User: A phenylalanine sits in a loop of the DUF4367 domain-containing protein from Flavobacterium pectinovorum, at the site facing a 70-residue minibinder.

Target sequence: MNKIFSIIFICCFCINNYSQGTNKNDLSEKKKKSIDSKVLKIEKGIQEKSLEQVPNWNFTMIDTLIYITKDKHGIKKVNFETDKKPDFVEYSRKCQIYFDNDVPIFITENSNGKYKYDMEGINRKTNQYSDFKFKREISKNIKIYIKNWKKFDVIIINGNQEDYDIKNKIQFDELIKLALTPQKKK

Starting binder: SEEEQIEGIREFAKGMSAEKVKDLALAYAFYNNVIFAPGIDLEKLEEYEDPEDALDYIIEAVKYVNELNQ

A model of the two together, with the target as the first chain:
């Protein structure tokens, strides 16, 4: 039985770094506070169990769980979680998508990959360089504030704005579509 | 080139079990953020027991990532 992890109030200490930040003029302090307030309300609903959590996908062979949080009015959150510790990589990923009126407003990505090194040896026999390689350790801890989902007008915190464009929106849309569809076999 | 990537992947995965190939496919997809994309079928990846089928999945993921980067 997995224990319910406690929700950390992120508002208190995130404000210190944000109030003096060099964020683009496209994310007003008022807009950020509005989004943060809605996210906090969703997390309180989860903690208080006033929102329903539904594990729509459980991929046991690849240690991946996709679940949603909703009420009678619609979807509030999607979680995509992987915690895989195979021979080649120790990998964890937690992606969270928050909604207001069925529209994404905020995304978090927290991942860590420790790639056990077999890559230096993979081309010894051929002396060919392969583009199929992994870094030894990769961490991502980003937040995406969404000003307009249709246009993918977003502000990235702790990440490069150039790395996120309309192609990423398409990938998130497909994840949401998958997450909303209950798994037939479990 | 894409052909060189595919050749390298085949060499790297040679002799691996299906379970190891699946872990490699998942790690590759996550590194490139393609696991959320229509070209990646988590249900099929979950079901594969033959390493050749799992390897084909990685190859399709490579092709999809390359299309995204154009």
């Amino acid at each position: 039985m997995n224990k319910i992890f406690s929700i950390i109030f992120i508002c208190c200490f995130c404000i210190n770094n944000y109030s003096q930040g060099t964020n683009k003029n496209d994310l007003s302090e008022k807009k950020k506070k509005s989004i943060d307030s809605k996210v906090l309300k969703i997390e309180k609903g989860i903690q208080e169990k006033s929102l329903e959590q539904v594990p729509n996908w459980n991929f046991t062979m690849i240690d991946t769980l996709i679940y949603i949080t909703k009420d009678k009015h619609g979807i509030k959150k999607v979680n995509f979680e992987t915690d895989k510790k195979p021979d080649f990589v120790e990998y964890s990923r937690k992606c969270q998508i928050y909604f207001d009126n069925d529209v994404p407003i905020f995304i978090t990505e927290n991942s860590n990959g420790k790639y056990k090194y077999d890559m230096e040896g993979i081309n010894r026999k051929t002396n060919q360089y392969s583009d199929f390689k992994f870094k030894r350790e990769i961490s991502k801890n980003i937040k995406i504030y969404i000003k307009n989902w249709k246009k993918f007008d977003v502000i990235i915190i702790n990440g490069n704005q150039e790395d996120y464009d309309i192609k990423n929106k398409i990938q998130f849309d497909e994840l949401i579509k998958l997450a909303l569809t209950p798994q037939k076999k479990k | 080139s894409e052909e060189e990537q595919i050749e390298g992947i085949r060499e790297f995965a040679k002799g691996m079990s299906a379970e190891k190939v699946k872990d490699l496919a998942l790690a590759y997809a996550f590194y490139n953020n393609v696991i959320f994309a229509p070209g990646i079928d988590l249900e099929k990846l979950e079901e594969y027991e033959d390493p050749e089928d799992a390897l084909d999945y990685i190859i399709e993921a490579v092709k999809y990532v390359n299309e995204l980067n154009q």

How does the binder meet that residue and its surroundings?

Reply: That residue is target F88, and binder M16 and K20 lie against it. The binder's second helix also reaches target V89, Y91 and I138, its following loop meets target F80 and L175, and its third helix lies along the target loop from F59 to I62. Every structure and binding outcome here comes from computation, with nothing measured.

User: What happens with Y28L in binder helix 2 and L68M in helix 4?

Reply: Predicted binding is far weaker. Y28 rests against target F134, and L68 makes a backbone hydrogen bond to target K167. The new design cannot be placed reliably. Methionine keeps the same backbone, so losing the aromatic ring is a plausible cause, though the substitutions are not separated.

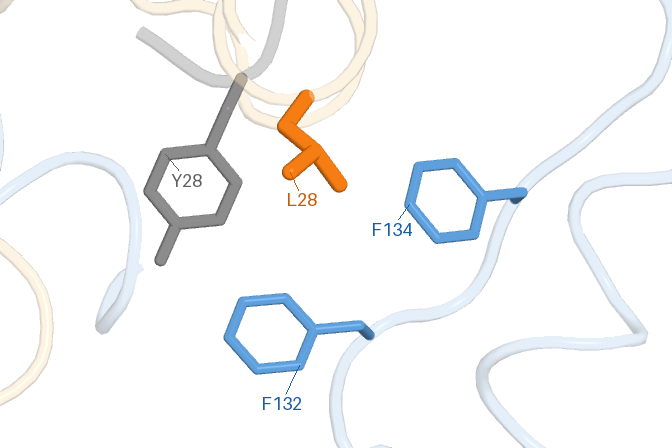
Y28L is shown near target F132 and F134, with the old side chain gray, the new one orange and target residues blue. Only one of the repeated predictions is pictured each time, with dashes for its possible hydrogen bonds; the text goes by what most predictions agree on, which may be fewer bonds.

User: What about Y28V with G8E in helix 1?

Reply: This is expected to be a much weaker binder than the start, and its position on the target is uncertain. G8 only grazes target I122, N123 and S130, where glutamate may not fit. Both designs lacking Y28 suffer, suggesting its ring matters, but each carries a second substitution.

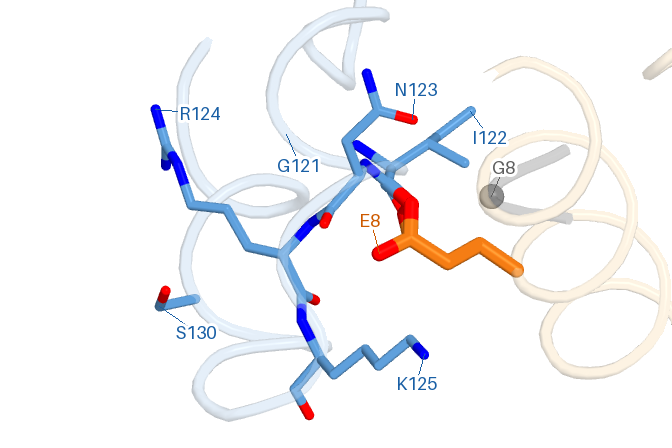
G8E is shown with target I122, N123 and S130.

User: And L26I in helix 2 with E46N in helix 3?

Reply: Predicted binding is reduced, so the start remains the running best. L26 just brushes target I62, while E46 lies against target F59 and M61 and hydrogen bonds to T60 and the backbone of T60 and M61. The shorter asparagine might not reach that loop, but no dependable complex emerges to show this.

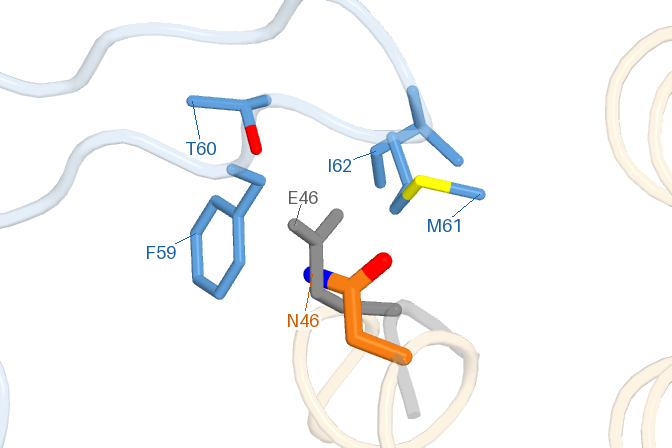
E46N is laid onto the earlier design's pose beside target F59, T60, M61 and I62.

User: What does Y57W in helix 4 do?

Reply: Predicted binding is stronger, and this design becomes the running best. Neither ring makes a lasting target contact, but the binder shifts. Its N33 gains a backbone hydrogen bond to target Q171, and its F36 gains target F59 and L178, while its L42 leaves F59. The larger ring may act indirectly, by altering the binder's own packing.

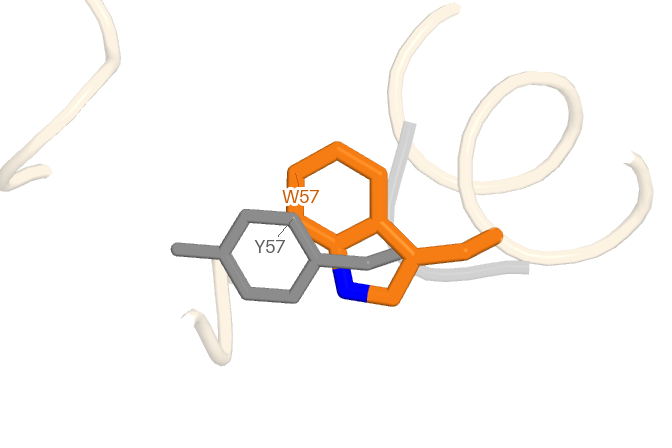
Y57W is shown with no target residue close enough to draw.

User: With W57 carried forward, what about E19Q in helix 2?

Reply: Predicted binding is essentially unchanged, and E19 stays. Neither side chain steadily touches the target, so the charge seems to matter little. Binder F12 loses target I122 and binder Y31 loses target K135, with no evident cost.

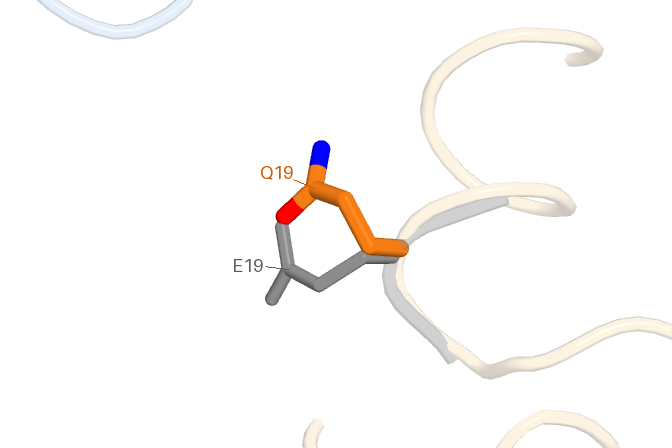
E19Q is shown with no target residue within drawing range.

User: How do F12M in helix 1 and A27L in helix 2 fare?

Reply: They make predicted binding far weaker. In the running best, F12 contacts target F88 and I122, and A27 sits against target V89. The variant has no trustworthy placement. Methionine gives up a flat aromatic surface, and leucine may crowd a space suited to a methyl group; either could be responsible.

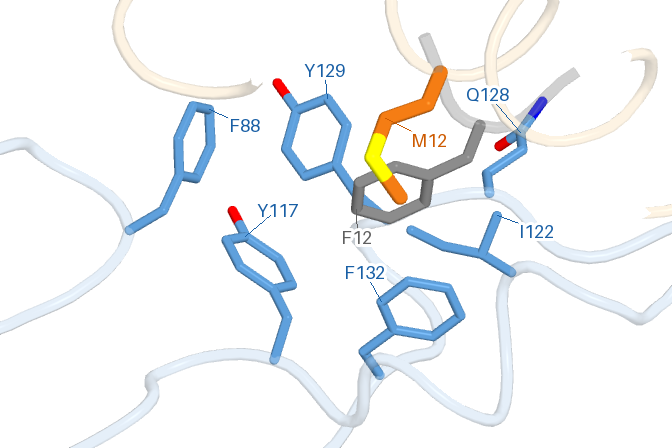
F12M is shown with target F88, Y117 and I122.

User: Suppose F12Y is paired with M16Y, in the loop after helix 1?

Reply: That design is expected to be a weaker binder. Both positions still touch target F88, and position 12 trades target I122 for Y117. Elsewhere, binder A27 gains target F88, binder F30 gains a backbone hydrogen bond to target Y115, and binder Y31 moves from target K135 to R136. These contacts do not explain the decline, although partly burying hydroxyl groups could be costly.

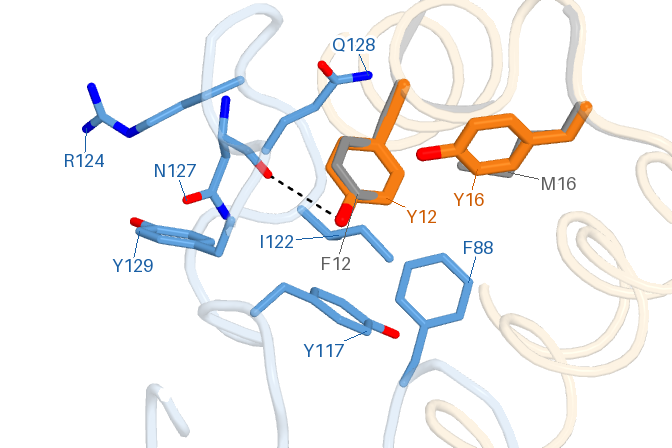
F12Y and M16Y are shown with target F88, Y117 and I122.

User: What comes of L26R?

Reply: Predicted binding is sharply reduced. In the running best, L26 nestles against target M61, I62 and P86, whereas the arginine design finds no convincing arrangement. A long, positive side chain probably suits this nonpolar patch poorly, especially with target K84 nearby.

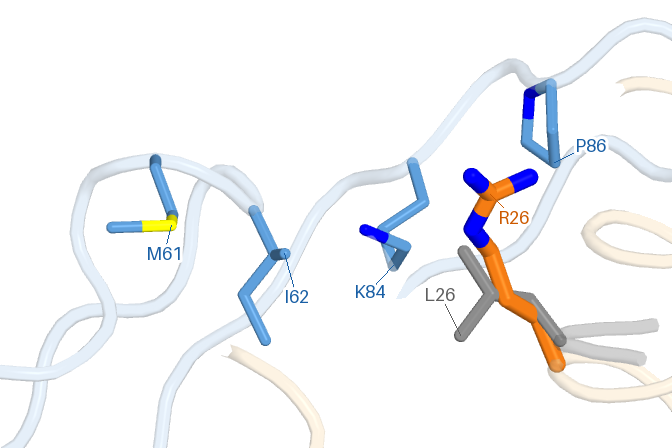
L26R is shown with target M61, I62, K84 and P86.

User: And I9F in helix 1?

Reply: Predicted binding stays about level, so I9 is retained. Phenylalanine settles against target I122, which isoleucine only skims. Binder F30 gains contact with target Y115 and binder Y31 swaps target K135 for R136, but binder F36 loses target F59. The gains and losses may cancel.

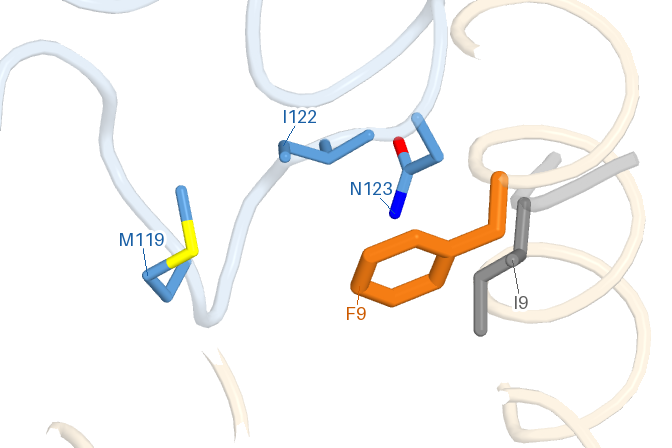
I9F is shown with target M119, I122 and N123.

User: What about A27W together with E46L?

Reply: A much weaker binder is expected. A27 contacts target V89 and E46 contacts target M61, but the new side chains cannot be located with confidence. Tryptophan may be too bulky against that strand, and leucine removes a polar group beside the target loop. Their separate effects are unknown.

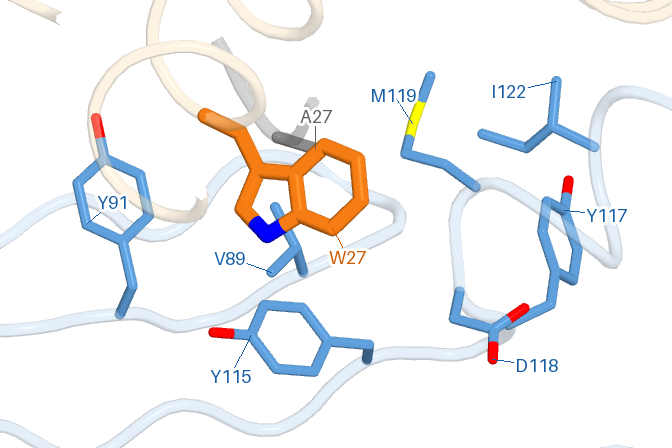
A27W is shown with target V89, Y91, Y115 and M119.

User: How about L26D with A37M, in the loop after helix 2?

Reply: Predicted binding is far weaker. The binder shifts, and D26 exchanges leucine's contacts with target M61, I62 and P86 for a salt bridge to K84 and a hydrogen bond to Y91. M37 keeps target Q171 and adds I170, while binder F30 loses target I62 and binder F36 loses target F59. The new polar bonds may not repay the lost nonpolar packing. That fits L26R, though A37M could contribute.

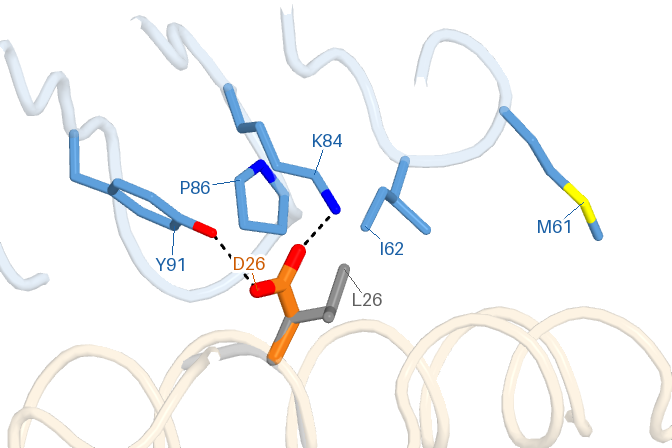
L26D is shown with target M61, I62, K84, P86 and Y91.

User: What does L24K in helix 2 do?

Reply: It greatly reduces predicted binding. L24 lies against target F88, and with lysine there is no reliable model of the complex. Placing a charge there probably disturbs the nonpolar surface around that ring, or the binder's own packing.

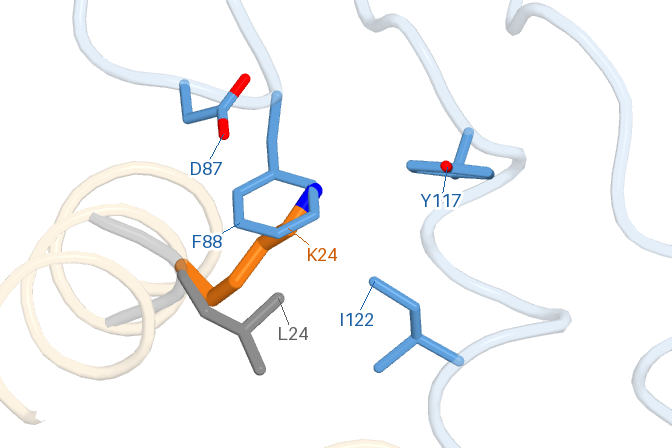
L24K is laid onto the earlier design's pose near target D87, F88, Y117 and I122.

User: And P38A, in the loop after helix 2?

Reply: Predicted binding is about the same, and P38 stays. Proline touches target I170 and E174, while alanine makes a backbone hydrogen bond to E174. Among other adjustments, binder L24 gains target I122 and binder A27 gains target F88. The proline ring appears dispensable.

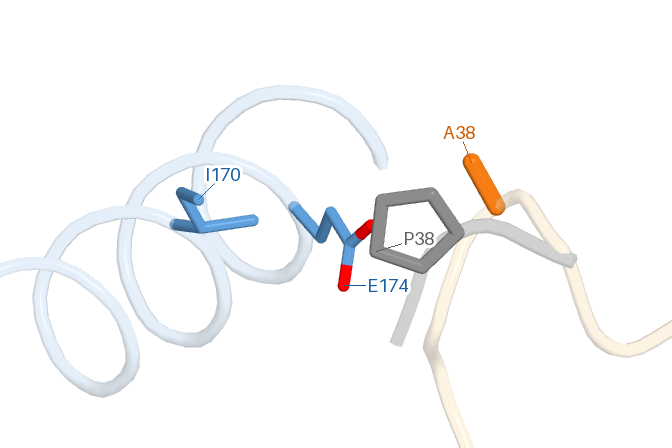
P38A is shown with target I170 and E174.

User: What happens with A27V and Y31F, both in helix 2?

Reply: The design is expected to be a far weaker binder, with no clear bound position. A27 meets target V89, while Y31 lies against target Y115, K135 and I138 and makes a backbone hydrogen bond to Y115. Branched valine may crowd the interface, or the missing hydroxyl may matter. Every design enlarging A27 fares badly, but none changes it alone.

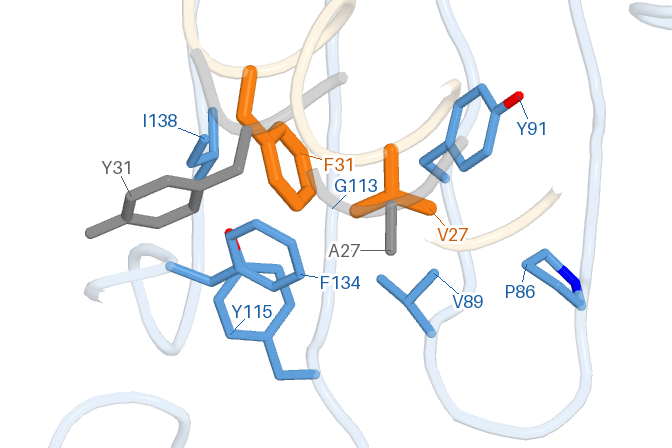
Y31F and A27V are shown with target V89, Y91, Y115 and I138.

User: What about M16F with N33D, in the loops on either side of helix 2?

Reply: Predicted binding is improved, making this the running best. F16 keeps methionine's contact with target F88, now offering a ring without tyrosine's hydroxyl. D33 retains the backbone hydrogen bond to target Q171 and adds salt bridges to R93 and K140. Binder F30 gains target V89 and binder F36 gains target Q171, while binder I35 and F36 lose target I62. Charge pairing and aromatic packing are both plausible reasons, and neither substitution can take sole credit.

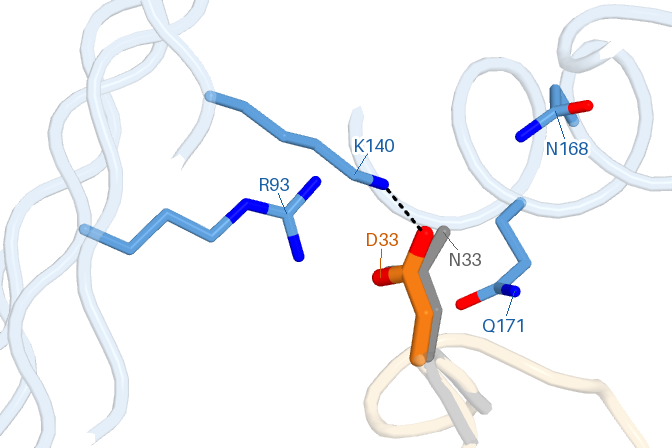
N33D is shown with target R93, K140, N168 and Q171.

User: Which design is best overall?

Reply: The one carrying M16F, N33D and Y57W. Its predicted binding is far stronger than the start's, and its interface is modelled with confidence.

Its sequence: SEEEQIEGIREFAKGFSAEKVKDLALAYAFYNDVIFAPGIDLEKLEEYEDPEDALDWIIEAVKYVNELNQ

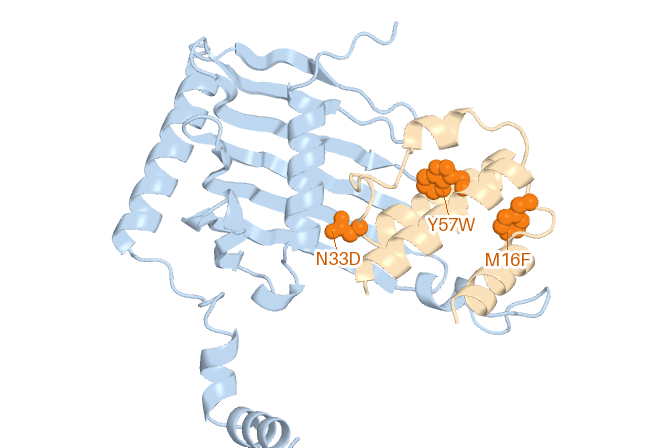
The whole final complex is shown with the target pale blue, the binder pale orange and the side chains of M16F, N33D and Y57W as orange spheres.

User: What does this target want from a binder?

Reply: The predictions favor nonpolar side chains around target F88, supplied by binder F12, F16 and L24. Along helix 2 they favor leucine at 26 against target M61 and P86, and probably a small residue at 27 against target V89. Binder F30 and Y31 provide broad aromatic contact around target Y115, and in the best design Y31 also hydrogen bonds to target E120 and R136.

In the following loop, the favored design has an acidic residue at 33 facing target R93 and K140, and an aromatic one at 36 against target F59, F80, L175 and L178. Tryptophan at binder position 57 helps without steady contact, while positions 9, 19 and 38 tolerate the substitutions tried.

The predictions argue against charge at binder position 26 and lysine at 24. Less certainly, because the evidence comes from paired substitutions, they also disfavor enlarging A27, putting tyrosines at both 12 and 16, and replacing F12, Y28, Y31 or E46.